# An antibody Fv against a HigA family antidote protein

The starting design was an antibody Fv, modelled against a helix and the adjoining loop of a HigA family addiction module antidote protein from Chitinophagaceae. Binding was never measured: all structures and outcomes described here are computed predictions.

Target sequence: MKTANDITPTHIFHPGVVLGEEIEYRKLTRRSVAKDMGISATVLSEIISGRRNITTATAIKIESALGINALFFLNMQVRYEYYKAKEQMKKTAA

Starting design: VH: EVQLLESGGGLVRPGGSLRLSCAASEFTLSKYPMVWVRQAPGKGLEWVSAIIRPSGRIYYADSVKSRFTISRDNSKNTLYLQMNSLRAEDTAVYYCARDYGYGDPDKQLWGRGTLVTVSS VL: QSVLTQPPSVSAAPGQKVAVSCSGSSSNIGKYSVSWYQQLPGTAPKLLIYDNSKRPSGIPDRFSGSKSGTSATLGITGLQTGDEADYYCGTYEKSLNTRVFGGGTRLTVL

Backbone model:
Amino acid sequence: MKTANDITPTHIFHPGVVLGEEIEYRKLTRRSVAKDMGISATVLSEIISGRRNITTATAIKIESALGINALFFLNMQVRYEYYKAKEQMKKTAA
Amino acid sequence: EVQLLESGGGLVRPGGSLRLSCAASEFTLSKYPMVWVRQAPGKGLEWVSAIIRPSGRIYYADSVKSRFTISRDNSKNTLYLQMNSLRAEDTAVYYCARDYGYGDPDKQLWGRGTLVTVSS
Amino acid sequence: QSVLTQPPSVSAAPGQKVAVSCSGSSSNIGKYSVSWYQQLPGTAPKLLIYDNSKRPSGIPDRFSGSKSGTSATLGITGLQTGDEADYYCGTYEKSLNTRVFGGGTRLTVL
Repeated sequence: MKTANDITPTHIFHPGVVLGEEIEYRKLTRRSVAKDMGISATVLSEIISGRRNITTATAIKIESALGINALFFLNMQVRYEYYKAKEQMKKTAA
Repeated sequence: EVQLLESGGGLVRPGGSLRLSCAASEFTLSKYPMVWVRQAPGKGLEWVSAIIRPSGRIYYADSVKSRFTISRDNSKNTLYLQMNSLRAEDTAVYYCARDYGYGDPDKQLWGRGTLVTVSS
Repeated sequence: QSVLTQPPSVSAAPGQKVAVSCSGSSSNIGKYSVSWYQQLPGTAPKLLIYDNSKRPSGIPDRFSGSKSGTSATLGITGLQTGDEADYYCGTYEKSLNTRVFGGGTRLTVL
């Protein structure tokens, strides 16, 4: 039985996925974006792959590099963590 | 065949509205970044709007922001551009396009365009 | 006006060569990859060059791209009458946080 509380977005994306697609759509390289952000290309790749979360400092660096409001990525990070945590709690419920 | 076909262009008065459609054949439209590009008569190209994948993030040129809305209907495999509060400077051929990626530049695909004329 | 400056027109005879320039700045061409588009009369544009110098499949090697500093160049050799078209450069503009086209160059093959 489905209720309004059970409606989950079709895909819950780590914000790094969105960052990777922004870079590709704009025809930028990861190297050039990392340079604009003041971080290593390795750190940027970890963010894009979802292995590293986006912090407030990182979100501000993304805003500086790409002109996307930092709160967009921070809100997406929080939403991602919320749905992942809720999904995990459902799996461990007895 | 793999193609894009725009429709919905025409003559409209200033302040009017028009909805452009872009039907995709033989590929799933939602798997690609999709763009609208326009070209005023005798002028150059301008990026108008885009919807990217998988996030669905949307872009608008400043000249059309708040007046134009890009959207997609996956069940009909069709991209839309809703154009409100039209102005004479919006007169152009509007192209729908599937954008390329560095991994597959051959994926770029353009429709034939549809003419929008805004005049009194 | 366009942030990327192209000459309005260029011309050369069949069999000759021509260069189409695209002048930008450190906020665009100086930092980011350049693409080129060909628009034949009455048709949609198509991608001709990407990532400064690479060609999609089906684009002959007589089309070439390069950049130096804040300028990019499209080179066309062995000109054919079928090359008569408008050519647009494109890149990312940091100050606008968006992709931009140059103003376009009309190639006439005389």

Residues are numbered sequentially along each chain, not by an antibody scheme. Those labelled heavy or light belong to the antibody, and all others to the target.

The heavy chain's CDR-H2 lay along the target helix bearing E21, E22 and Y25, while CDR-H3 met K27 in the following loop. The light chain covered R26 and L28 and reached out to D36 and the stretch from S64 to L66. Both chains packed against Y25.

## Candidate 1: light K31->I

Light K31, in CDR-L1, formed a salt bridge with target D36. Its replacement by isoleucine was predicted to be neutral, and the starting design remained the baseline.

The isoleucine only grazed L28. The salt bridge was gone, as was the hydrogen bond from light Y32 to D36, which suggests that these links to D36 contributed little.

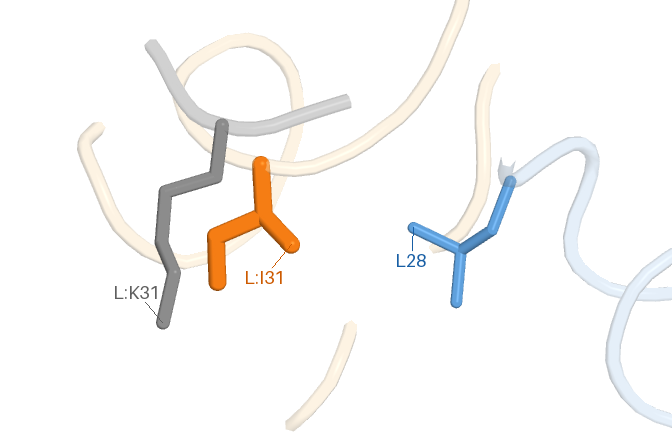
Light K31->I near target L28, with the old binder laid onto the new pose, the old side chain gray, the new one orange and the target blue. The close-ups each come from a single predicted structure, whose polar contacts are dashed; only those that persist from model to model count as bonds in the text.

## Candidate 2: heavy Y102->A / light Y32->H

Heavy Y102, in CDR-H3, packed against target K27 and hydrogen-bonded to its backbone. Light Y32, in CDR-L1, rested on L28 and hydrogen-bonded to D36. With both replaced, the modelled interface improved, and this candidate became the baseline.

The pose shifted, leaving heavy A102 in marginal contact with E24. Light H32 lay against K27 and L28 and hydrogen-bonded to the backbone of R26, while light S33 gained a backbone-to-backbone hydrogen bond with K27. Heavy D99 lost its salt bridge to K27. Smaller side chains may have let CDR-L1 settle against the target's main chain, but neither replacement can be credited alone.

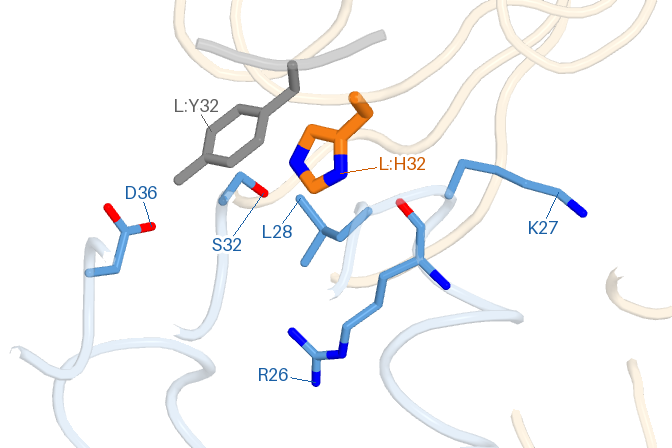
Light Y32->H with target R26, K27, L28, S32 and D36.

## Candidate 3: heavy R57->W / light Y92->L

Heavy R57, in CDR-H2, lay against target E22 and formed a salt bridge with it. Light Y92, in CDR-L3, packed against Y25 and R26. The double replacement was predicted to be severely damaging and was not kept.

The complex could not be modelled with confidence, so no new contacts could be assigned. Losing a charge pair, adding a bulky indole or removing an aromatic packing surface could each have contributed.

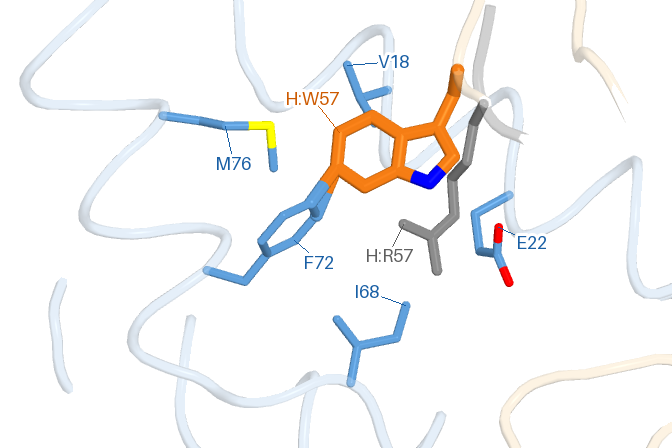
Heavy R57->W with target V18, E22, I68, F72 and M76.

## Candidate 4: heavy P54->R

Heavy P54, in CDR-H2, touched the hydrophobic target residues F13 and V17. Arginine here was predicted to be beneficial and was carried forward.

It kept both contacts and added a backbone hydrogen bond and a salt bridge to E21. Proline lacks an amide hydrogen, so the gain may have come from freeing the backbone to donate a hydrogen bond, and need not have depended on the new charge.

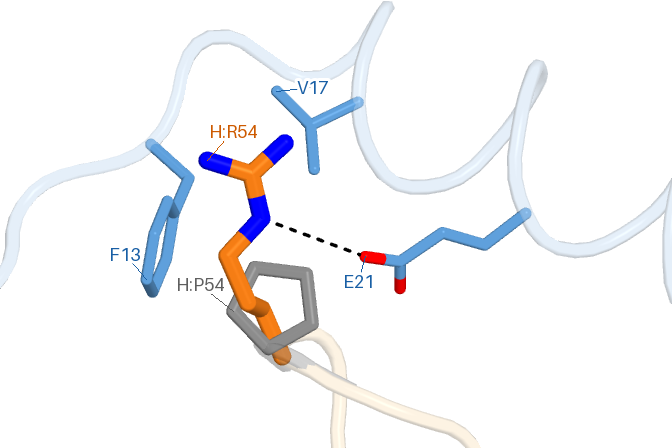
Heavy P54->R beside target F13, V17 and E21.

## Candidate 5: heavy R57->H

In this baseline, heavy R57 paired with target E22 and packed against E22 and F72, but also lay near the like charge of R26. Histidine was predicted to be tolerated, with no real gain, so arginine stayed.

The histidine still packed against E22 and made a hydrogen bond in place of the salt bridge. A polar partner for E22 was apparently sufficient, perhaps because less repulsion from R26 offset the lost charge pair.

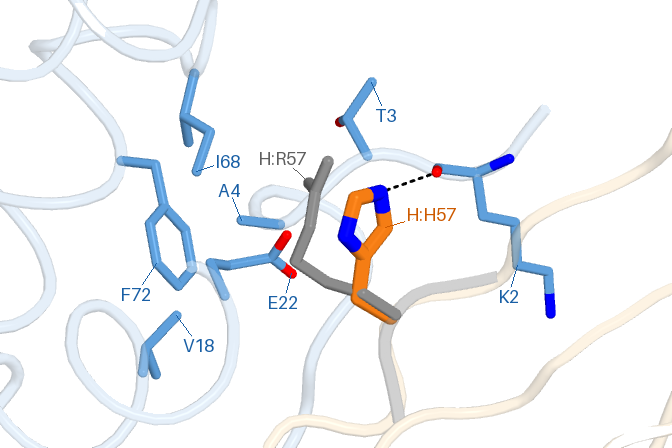
Heavy R57->H with nearby target residues, including V18, E22, I68 and F72.

## Candidate 6: heavy I52->R

Heavy I52, in CDR-H2, packed against target E21 and Y25. Exchanging it for arginine gave a better predicted binder, which became the baseline.

Arginine preserved that packing and reached E24 to form a salt bridge. Its long aliphatic stem probably stood in for isoleucine while its charged tip complemented the acidic helix. The improvement came even though heavy R54 lost its salt bridge to E21.

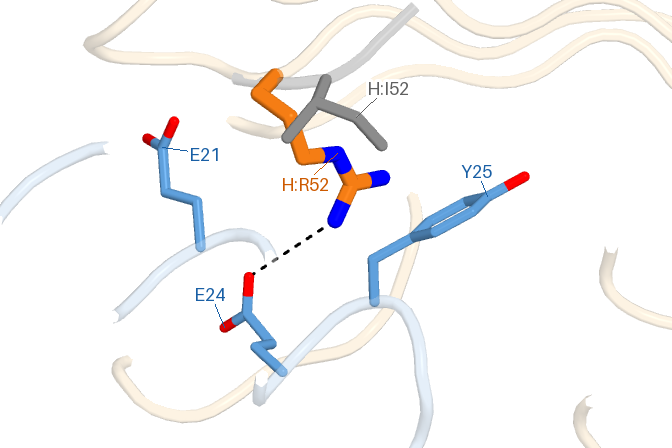
Heavy I52->R against target E21, E24 and Y25.

## Candidate 7: heavy R54->K

Heavy R54 now rested on target V17 and made a backbone hydrogen bond to E21. Lysine was expected to leave affinity about the same and was not adopted.

It retained both interactions and also packed against E21. A hydrogen bond made by the main chain would plausibly be indifferent to a swap between two long, basic side chains.

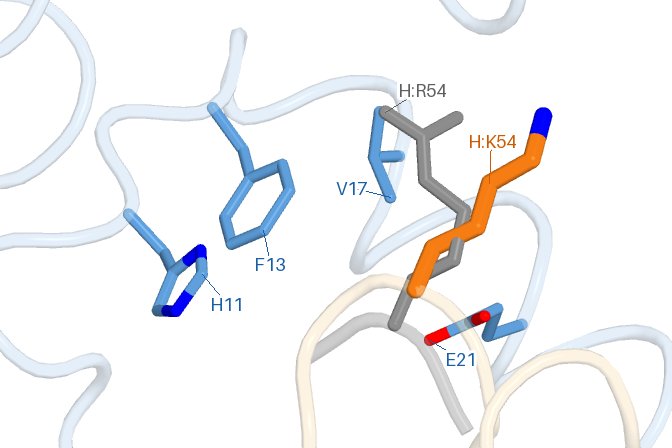
Heavy R54->K with target H11, F13, V17 and E21.

## Candidate 8: heavy Y100->W

Heavy Y100, in CDR-H3, lay against target K27. With tryptophan in its place, the modelled interface neither improved nor deteriorated appreciably, and the baseline stood.

The indole packed against the same lysine, and light R99 gained a hydrogen bond to the backbone of Y25. Either aromatic ring seemed able to cover K27, with no evident reward for the larger one.

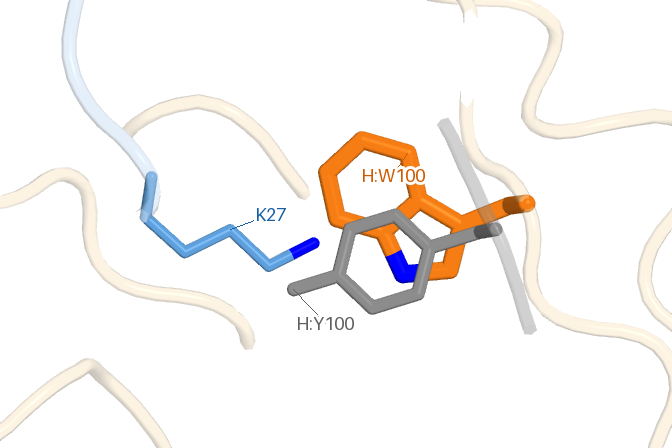
Heavy Y100->W next to target K27.

## Candidate 9: heavy G101->R

Heavy G101, also in CDR-H3, made only glancing contact with target E24. Introducing arginine was predicted to be neutral, so glycine was retained.

The arginine likewise hardly reached E24 and formed no salt bridge. Placing a positive charge near an acidic residue was apparently not enough without a geometry that brought the two together.

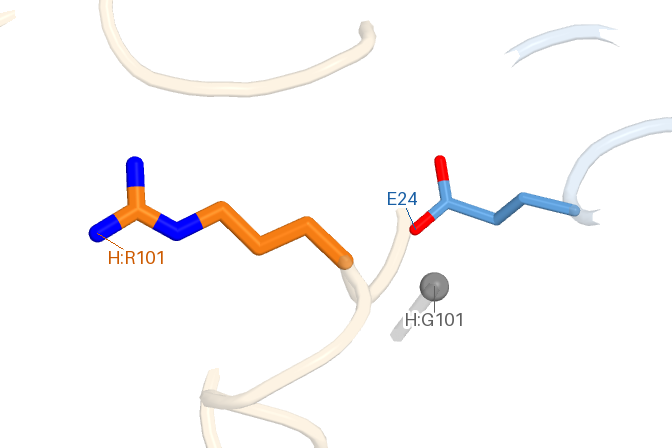
Heavy G101->R near target E24.

## Candidate 10: heavy R54->Q

Glutamine removed the charge of heavy R54, whose contacts were packing against target V17 and a backbone hydrogen bond to E21. The replacement was predicted to be tolerated, without advantage, and the baseline was unchanged.

Glutamine reproduced both contacts. This suggests that, at least with heavy R52 present, the position did not need a positive charge.

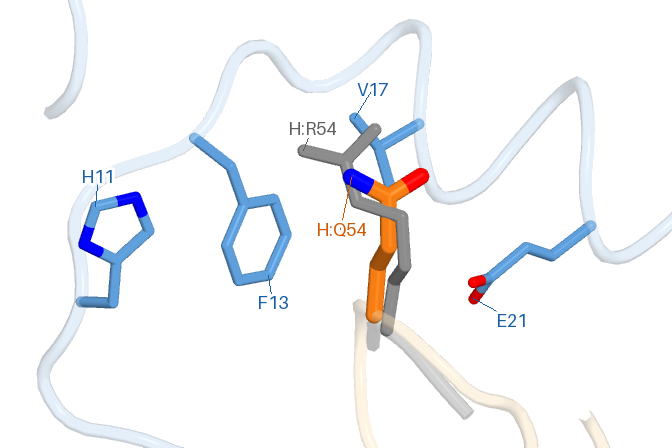
Heavy R54->Q with target H11, F13, V17 and E21.

## Candidate 11: heavy R52->Y / heavy R54->Y

Heavy R52 packed against target E21 and Y25 and formed the salt bridge with E24, while heavy R54 contacted V17 and E21. Converting both to tyrosine produced a poorer predicted binder, and the arginines were kept.

Heavy Y52 packed against E21, E22 and Y25 but could not replace the salt bridge. Heavy Y54 touched F13, V17 and E21 and kept the backbone hydrogen bond. Nearby, heavy R53 gained salt bridges to E21 and E24, whereas heavy S55 lost its hydrogen bonds to E21. The added contacts apparently did not make up for disturbing the original polar network, although this candidate did not separate the two replacements.

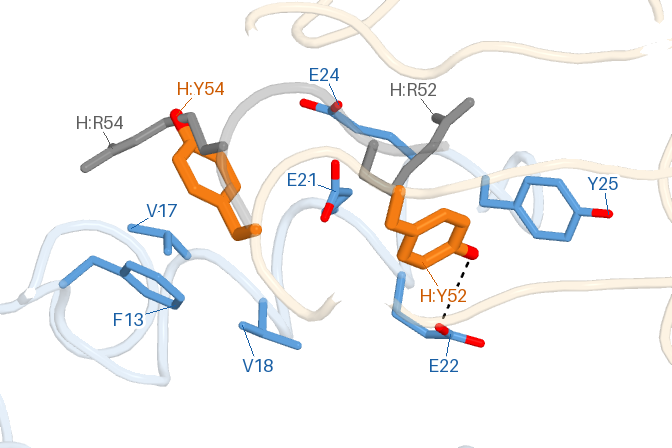
Heavy R52->Y / heavy R54->Y with target residues including F13, V17, E21, E22, E24 and Y25.

## Candidate 12: light Y92->N

Light Y92 packed against target Y25 and R26 from CDR-L3. Substituting the small, polar asparagine was expected to reduce affinity sharply, and the baseline was retained.

Asparagine touched R26 but no longer Y25, and the pose shifted. Heavy Y59 also lost contact with Y25, and light H32 lost its hydrogen bond to the R26 backbone. New salt bridges from heavy R52 and heavy R53 did not compensate. The tyrosine ring probably helped seat both chains, a reading consistent with the severe predicted loss when it was replaced in candidate 3.

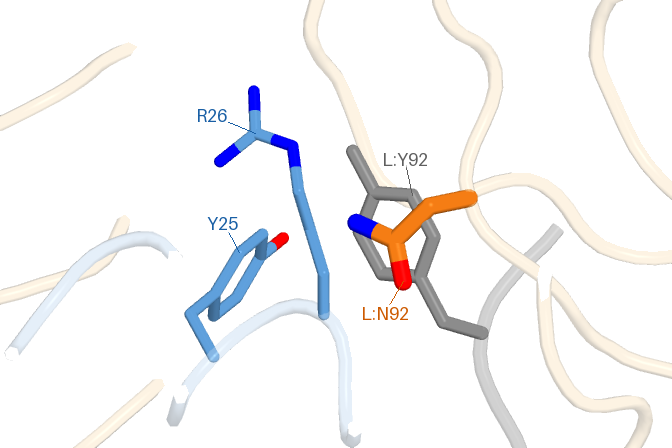
Light Y92->N beside target Y25 and R26.

## Candidate 13: light H32->I

Light H32 hydrogen-bonded to the backbone of target R26 and leaned on L28. When isoleucine replaced it, the modelled interface deteriorated, so histidine stayed.

Isoleucine kept the L28 contact, but its side chain could not form a hydrogen bond. Light S33 lost its backbone pairing with K27, and light K31 lost its contacts with L28 and D36, although heavy D99 regained a salt bridge to K27. Histidine likely helped hold CDR-L1 against the target's main chain, through a bond that the original tyrosine had also lacked.

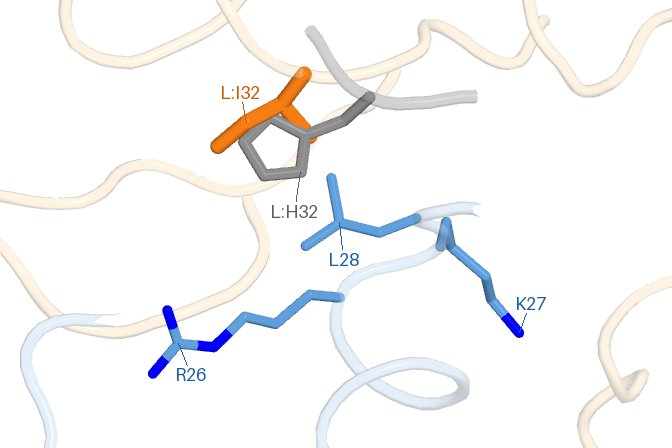
Light H32->I with target R26, K27 and L28.

## Candidate 14: light K31->H

Light K31 packed against target L28 and formed a salt bridge with D36. Histidine at this position was predicted to be neutral and was not carried forward.

It merely brushed L28 and made no bridge to D36. As with isoleucine in candidate 1, losing the charge pair cost little, possibly because water competes well for such charges at the edge of an interface.

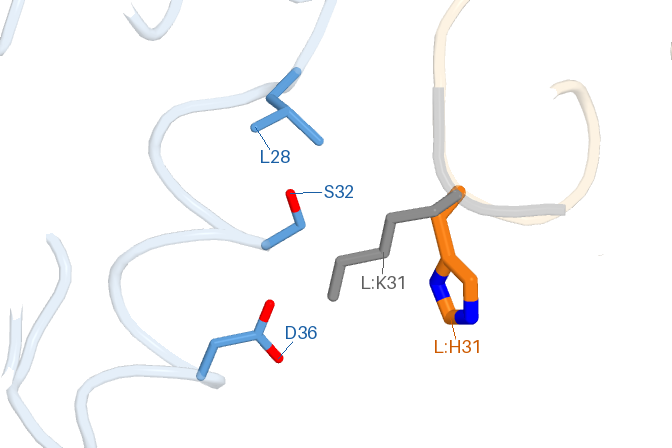
Light K31->H near target L28, S32 and D36.

## Candidate 15: heavy R54->F

Phenylalanine replaced heavy R54, which touched target V17 and hydrogen-bonded through its backbone to E21. The candidate was neither a better nor a poorer predicted binder, and the baseline held.

The pose shifted, yet the backbone bond survived and the ring packed against V17 and E21. Basic, neutral polar and aromatic residues had thus performed alike, pointing to the backbone as the important feature. This also hints that the loss in candidate 11 owed more to heavy R52->Y, though that replacement was never tried alone.

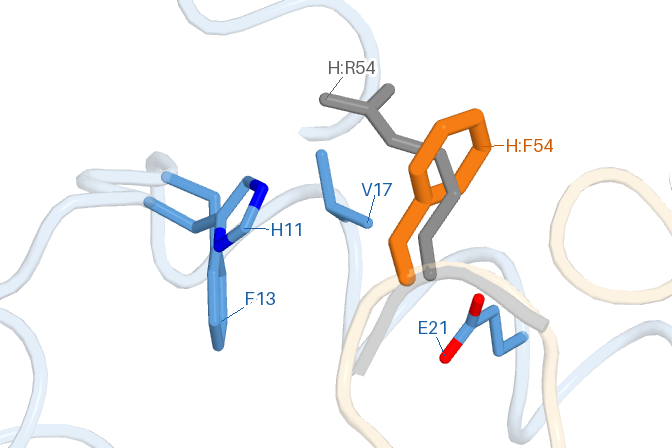
Heavy R54->F with target H11, F13, V17 and E21.

## The final design

The best design overall was candidate 6, carrying heavy I52->R / heavy P54->R / heavy Y102->A / light Y32->H. It was a far better predicted binder than the starting design, and its interface was modelled with confidence.

Final design: VH: EVQLLESGGGLVRPGGSLRLSCAASEFTLSKYPMVWVRQAPGKGLEWVSAIRRRSGRIYYADSVKSRFTISRDNSKNTLYLQMNSLRAEDTAVYYCARDYGAGDPDKQLWGRGTLVTVSS VL: QSVLTQPPSVSAAPGQKVAVSCSGSSSNIGKHSVSWYQQLPGTAPKLLIYDNSKRPSGIPDRFSGSKSGTSATLGITGLQTGDEADYYCGTYEKSLNTRVFGGGTRLTVL

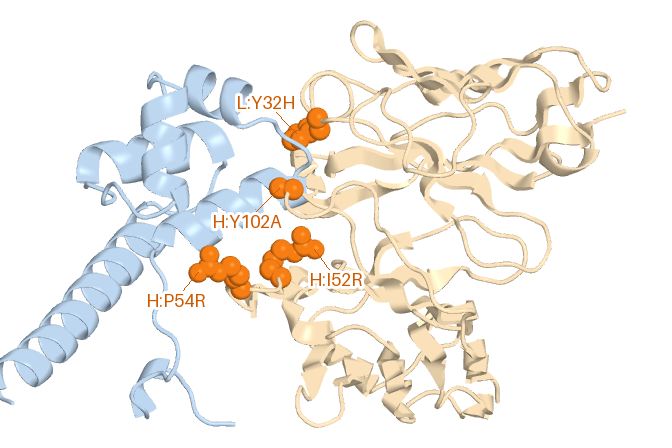
The whole final complex, with the target pale blue, the binder pale orange and the side chains that differ from the start shown as orange spheres.

## What this target wants from a binder

The predictions favored an interface built around target Y25, with the acidic helix on one side and the backbone of R26 and K27 on the other. At light 92 they favored tyrosine, whose ring covered Y25 and R26. At light 32 they favored histidine, which hydrogen-bonded to the target's main chain alongside light S33. It arrived together with a small residue at heavy 102, whose separate contribution remained unknown.

Along the helix, the preferred residue at heavy 52 was arginine, combining packing with a salt bridge to E24. Heavy 54 accepted varied side chains in place of proline, all with a backbone hydrogen bond to E21. Heavy 57 accepted arginine or histidine as a polar partner for E22, and heavy 100 accepted tyrosine or tryptophan against K27. Charge at light 31 or heavy 101 made little difference.

The predictions argued against shrinking light Y92, placing a purely aliphatic residue at light 32, or installing tyrosines at heavy 52 and 54 together. In the models, extra salt bridges elsewhere did not make up for disrupting the packing around Y25 or the hydrogen bonds to the target's backbone.